A minibinder against a Streptomyces SH3 domain-containing protein

Target sequence: MPQLTRNPRVRAGAVVAALSLALTAGAGVSTANASQSVVGTSACGKKYAAGYWWTFPTTNIKLRSGPGTNYAALGVVHEGDGLEVKCKAKKAGWMRVVGLNGPQEGRTGWVASKYLH

Starting binder sequence: EELVDLEKIKKRGVMYIYVEVNGKFIPIEVSLEGVETKDDLFKALREKAKKVKKELEKKGIPYKYFHVKKQ

In silico complex, binder last:
Amino acid sequence: MPQLTRNPRVRAGAVVAALSLALTAGAGVSTANASQSVVGTSACGKKYAAGYWWTFPTTNIKLRSGPGTNYAALGVVHEGDGLEVKCKAKKAGWMRVVGLNGPQEGRTGWVASKYLH
Amino acid sequence: EELVDLEKIKKRGVMYIYVEVNGKFIPIEVSLEGVETKDDLFKALREKAKKVKKELEKKGIPYKYFHVKKQ
């Protein structure tokens, strides 16, 4: 009985195998991963209309799943790539953004504002 | 649907970045000549912003800038 991902992961996780998988894509367990819960607008303080504020990082920065260094890094926004600011977080020093070009184009997440112009 | 509608932007021929000085947004024209891709666009915007920052800092003018749409 071939199980797409009888991934014990759910609880057992043991099947490390889960990893080698599964080659054939089919093994993909939860890549729910990359799209894992990005903290939503409930963490926003001041919000901005679409297209209102574009900015750029001054260095390569992490795009995170939430407003804090304790949140998973979803990927890297390259220095100088465009970001649209959706809100300033209630937590000082963080902004919710969406990538305008580059590797994170179209992706929403959170960045440390001290690295933005 | 596109976050950056390059065709619409290029049709206008220019784009403005806005620098905030003393609560006022000052429009600064950015030429789109030679812009073919989104990367080109953001390079043009970034280079203009750097130039403006340098001028404002030289004059000692405090600023916060780069709002593409103000209205």

The site on the target comprised the loop stretch from G51 to T58, rich in aromatic residues, along with E79 to G82, the surface around V98, L100 and N101, and H117. In the 71-residue starting binder, L3 and V4 lay against target L100, while V4, M15, F42 and V68 gathered around target W54. The binder's second helix supplied polar contacts, from K38 to target E105 and from D39 to target N101. All structures and binding outcomes here were computed, and none was measured. Each variant was compared with its parent sequence, the best design up to that point.

H67F was predicted to strengthen binding. In the binder's third strand, histidine and phenylalanine both rested against target W53, but the less polar ring probably made a better partner for the indole. Binder L45 also gained contact with target F56. The swap was carried forward.

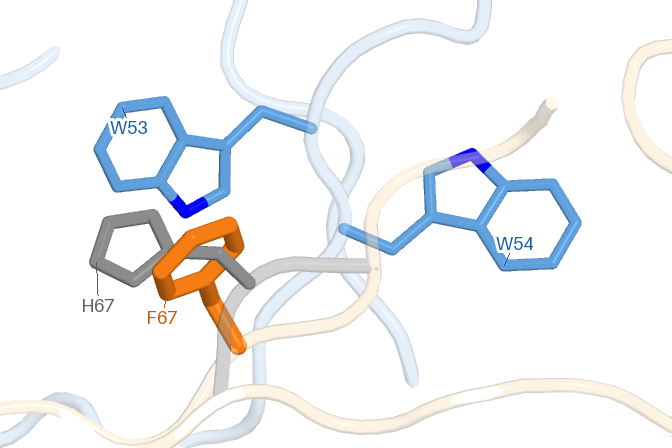
H67F near target W53 and W54, with the old binder laid onto the new pose, the old side chain gray, the new one orange and target residues blue. Each close-up shows one of several predicted models, with close polar atoms joined by dashes; the discussion ignores those that don't recur across predictions.

I9P/F42I/L45S/V68L was strongly disfavored by the calculation, which found no reliable bound arrangement. In the parent, I9, F42 and V68 had touched target W54, and F42 and L45 had touched target F56. Proline may have distorted the first helix, and serine offered little nonpolar surface, but the causes could not be separated.

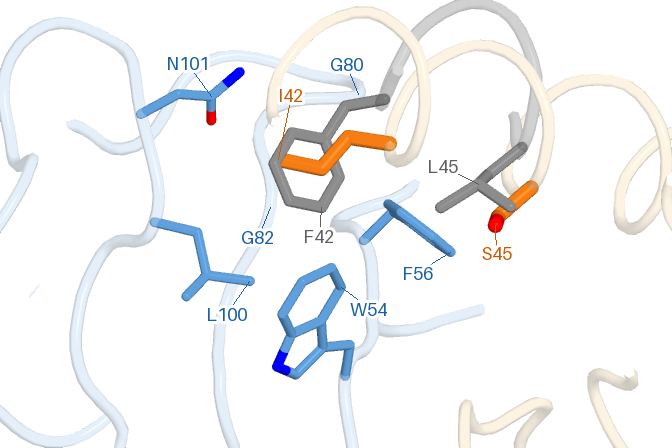
F42I and L45S with target W54, F56, L100 and N101.

L3H was predicted to be tolerated, with no gain. Histidine lay against target V98 and L100 as leucine had, suggesting that this binder loop position accepted some polarity. The backbone hydrogen bond between binder V68 and target W54 disappeared without evident cost. Leucine was retained.

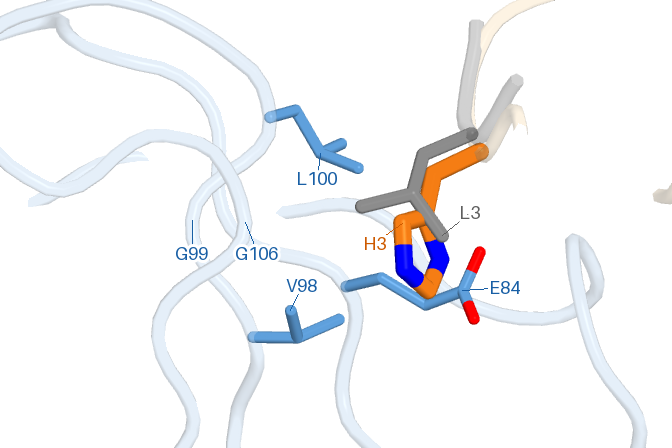
L3H with target E84, V98 and L100.

R46Y was expected to help greatly. Arginine, on the binder's second helix, had touched target G80 and hydrogen-bonded to its backbone. Tyrosine reached target F56, E79, G80 and H117, and hydrogen-bonded to E79. The broader packing of an uncharged side chain plausibly suited this partly aromatic patch, and the variant became the parent sequence.

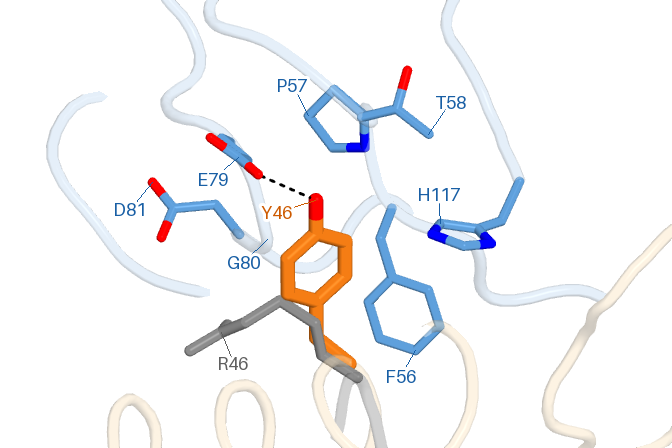
R46Y with target F56, E79, G80 and H117.

Y46R/K53N/K64S/F67V was expected to be a much weaker binder. The restored arginine touched target F56 and G80 but gave up E79 and H117, while valine at 67 left target W53 for Y52. Binder positions 53 and 64 only grazed the target before and after, and binder F66 lost its backbone hydrogen bond to target H117. Removing both recently gained rings was a likely cause, though no swap was isolated.

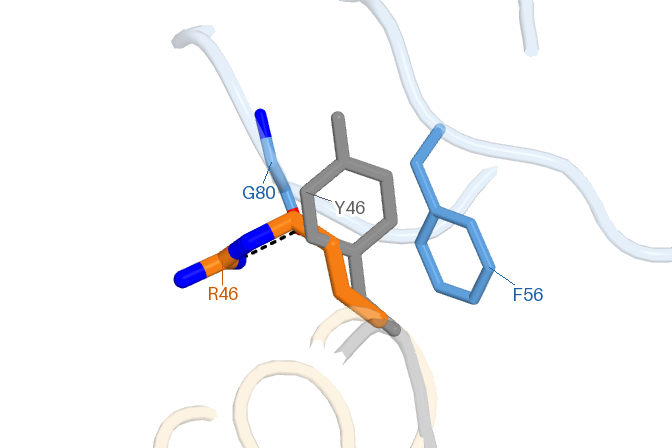
Y46R with target F56 and G80, the old binder laid onto the new pose.

Y65R was predicted to weaken binding. Arginine in the third strand kept tyrosine's contact with target W53, but neighboring binder F66 no longer packed against target H117. That loss may have contributed, and the swap was set aside.

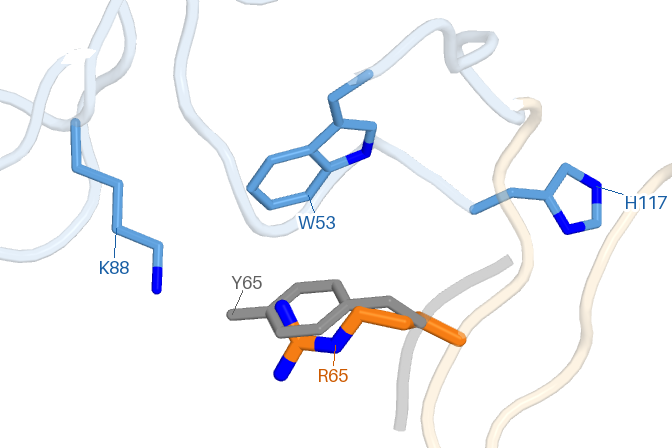
Y65R with target W53, K88 and H117.

L3K/Y65R/V68A/K69R was predicted to be advantageous. Lysine at 3 kept the contacts with target V98 and L100 and added a salt bridge to E84, despite the nearby positive charge of target K86. R65 still lay against target W53. Alanine at 68 gave up target F56 but preserved the packing and backbone hydrogen bond with W54. Where K69 had simply touched target Y52, arginine also hydrogen-bonded to its side chain and backbone, and binder D39 gained a bond to the backbone of target G102. The new polar contacts may have driven the gain, but no single swap could be credited. All four entered the parent sequence.

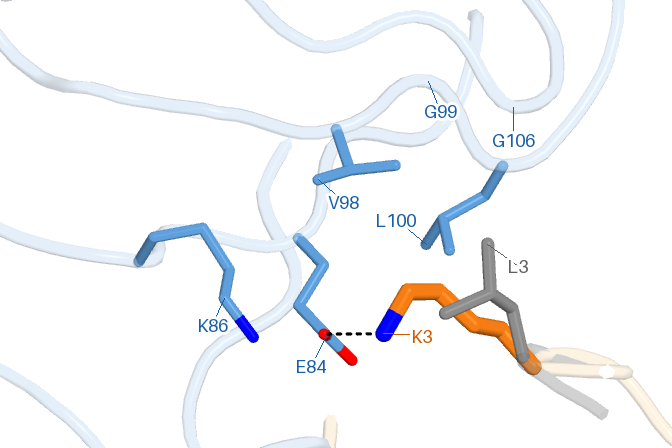
L3K with target E84, K86, V98 and L100.

The calculation found F42T severely damaging. From the second helix, phenylalanine had spanned target W54, F56, G82, L100 and N101. Threonine reached only N101, and its new hydrogen bond there was apparently poor compensation for leaving a hydrophobic hollow unfilled. Binder K3 also lost its salt bridge to target E84, while binder E2 paired with target K86.

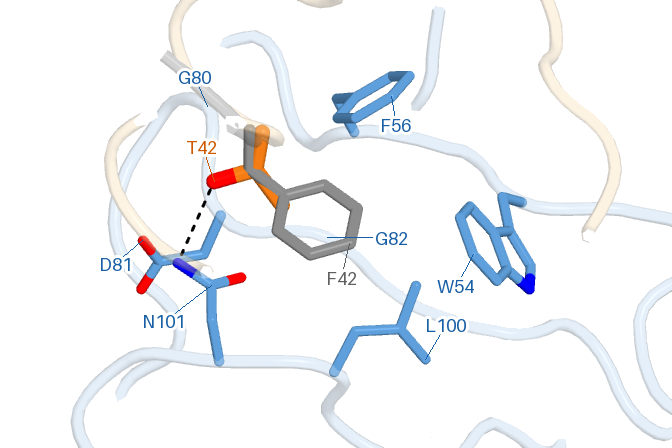
F42T with target W54, F56, G82, L100 and N101.

F42I/Y46R/K50E/A68F was expected to hurt badly, and gave no dependable model of the complex. It removed both helix rings that had met target F56, put an acid near target E79, and added bulk where the binder backbone had paired with target W54. Any of these could have contributed.

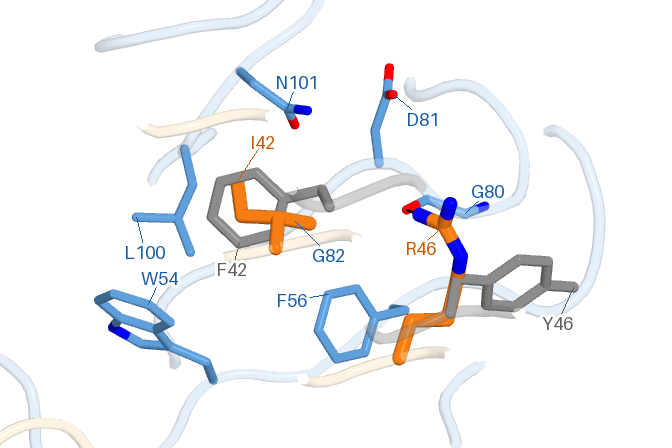
F42I and Y46R with target W54, F56, G80 and L100.

V14T/V19A/F66I/K70Q left predicted binding about the same. Binder positions 14 and 19, in the first strand, had no persistent target contact in either form. Isoleucine at 66 kept the packing and backbone bond with target H117, and glutamine at 70 kept the backbone bond to target G51 and contact with W54. Binder K3 lost target E84 and L100, suggesting that its salt bridge was dispensable. The parent was unchanged.

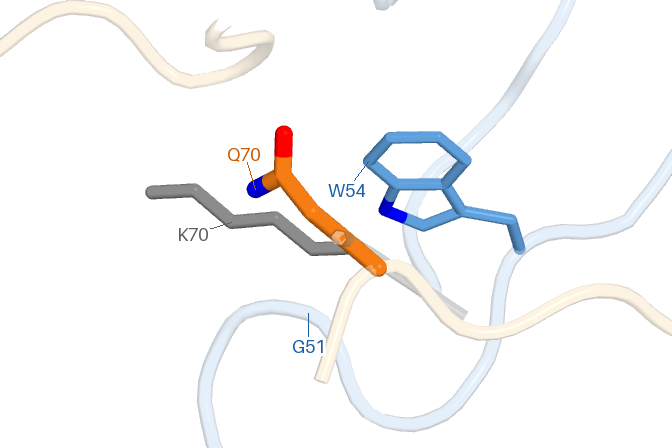
K70Q with target G51 and W54.

R65Y was disfavored by the calculation. Arginine had rested on target W53, whereas the restored tyrosine merely brushed target H117. Since the opposite swap had been disfavored in an earlier parent, the preference at binder position 65 seemed to depend on the surrounding sequence.

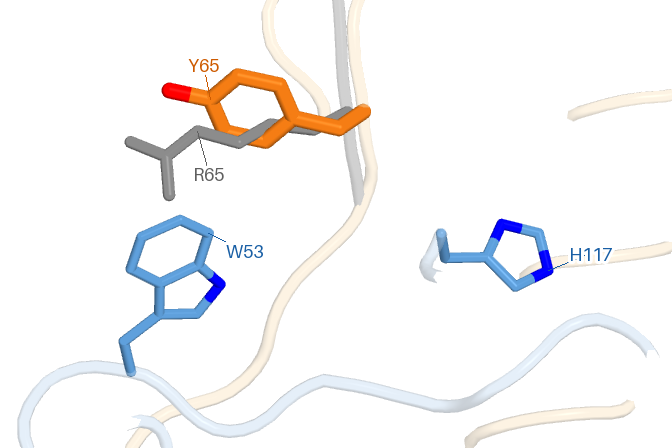
R65Y with target W53 and H117.

F66W was expected to be a weaker binder than its parent. Tryptophan still touched target H117, but the backbone hydrogen bond to that residue was lost. Both phenylalanine and isoleucine had supported this bond, so the larger ring may have pushed the binder strand out of position.

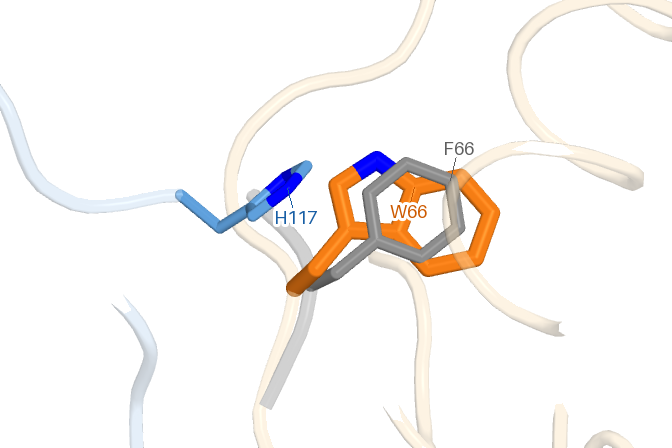
F66W with target H117.

M15R was predicted to be damaging. Methionine in the binder's first strand had packed against target W54, which arginine scarcely reached. A charged group probably fitted poorly in the nonpolar cluster around that indole. Binder I17 gained contact with target F56, while binder K3 lost E84.

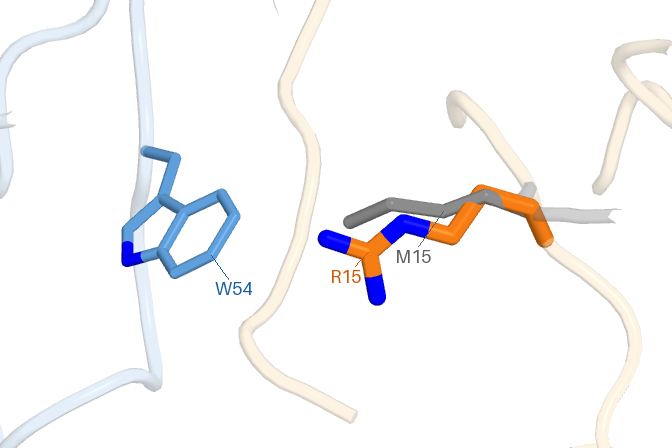
M15R with target W54.

Y46L was predicted to be roughly neutral. Leucine kept contact with target E79, G80 and H117, but lost F56 and the hydrogen bond to E79. Binder F42 and F66 lost packing against target F56 and H117, respectively, while binder K50 formed a possibly compensating salt bridge with E79. Neither ring nor hydroxyl therefore seemed essential at 46, although tyrosine remained in the parent.

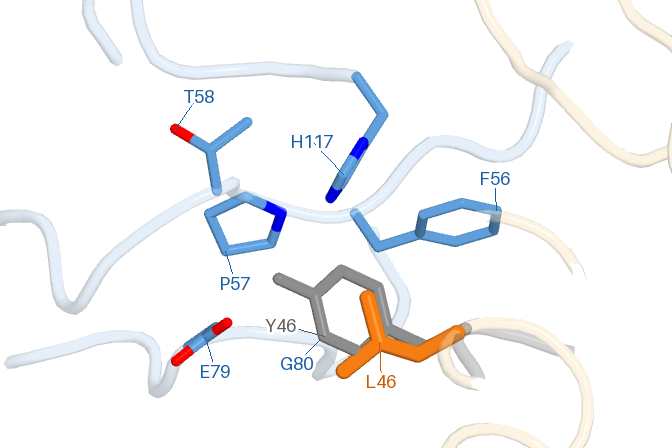
Y46L with target F56, E79, G80 and H117.

V4Y/F42I/Y46F/F67L was predicted to weaken binding sharply. Tyrosine at 4 lost valine's contacts with target W54 and L100, and isoleucine at 42 also lost W54 while keeping much of the surrounding surface. F46 packed as tyrosine had, without the hydrogen bond, and L67 stayed on target W53. Uncovering W54 was a plausible cause, though the swaps were not separated and binder K3 also lost target E84.

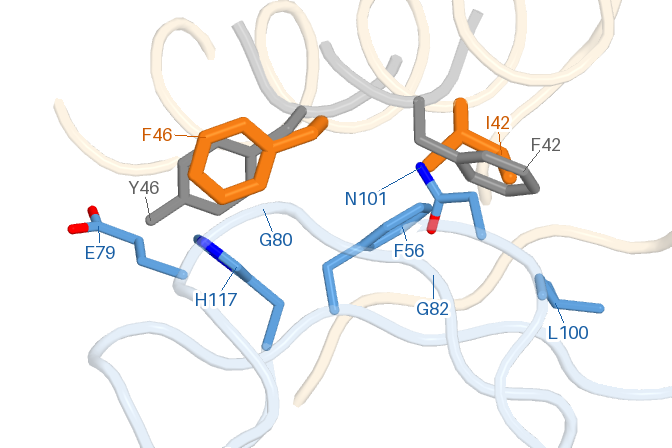
F42I and Y46F with target F56, E79, L100 and H117.

K50Y/A68H/R69I/K70Y was heavily disfavored, with no trustworthy bound structure. Binder K50 had been peripheral, but residues 68 to 70 had hydrogen-bonded to target W54, Y52 and G51. Isoleucine could not reproduce arginine's side-chain bonds, and the new rings may have crowded this closely paired stretch.

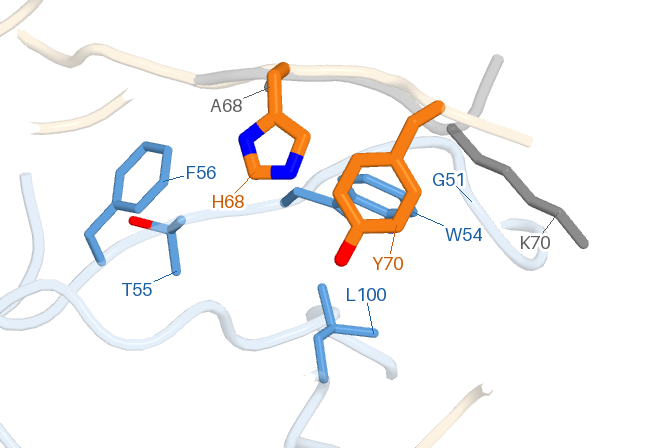
A68H and K70Y with target G51, W54 and F56, the variant laid onto the earlier design's pose.

The best design overall carried L3K/R46Y/Y65R/H67F/V68A/K69R. It was predicted to bind far more strongly than the starting binder, with a confidently modelled interface.

Final binder sequence: EEKVDLEKIKKRGVMYIYVEVNGKFIPIEVSLEGVETKDDLFKALYEKAKKVKKELEKKGIPYKRFFARKQ

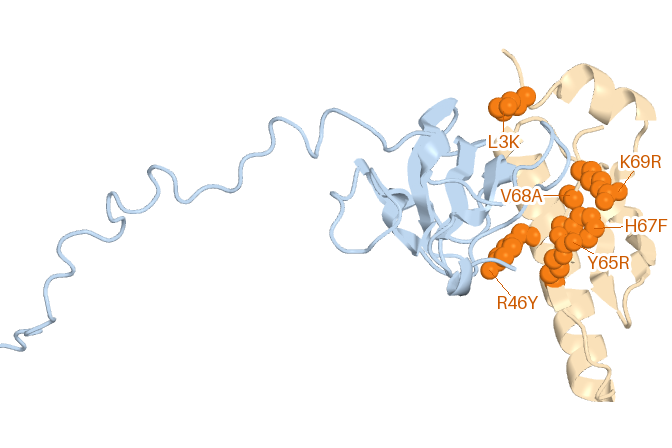
The whole final complex, with the target pale blue, the binder pale orange and side chains that differ from the start as orange spheres.

For this target, the predictions favored a nonpolar core around W54, F56 and L100, built from binder F42 together with V4, M15 and L45. They favored tyrosine or leucine over arginine at binder position 46, facing target E79, G80 and H117, and phenylalanine over histidine at 67, against target W53. The binder's last residues did best with their backbone bonded to target H117, W54, Y52 and G51, using phenylalanine or isoleucine at 66. Alanine at 68 and arginine at 3, 65 or 69 could not be judged as a general rule: the favored combination was specifically K3, R65, A68 and R69, and the preference at 65 varied with context. The calculations argued against a small polar residue at 42, arginine at 15 and tryptophan at 66. Less certainly, because these swaps came only in groups, they also argued against isoleucine at 42 and larger side chains at 68.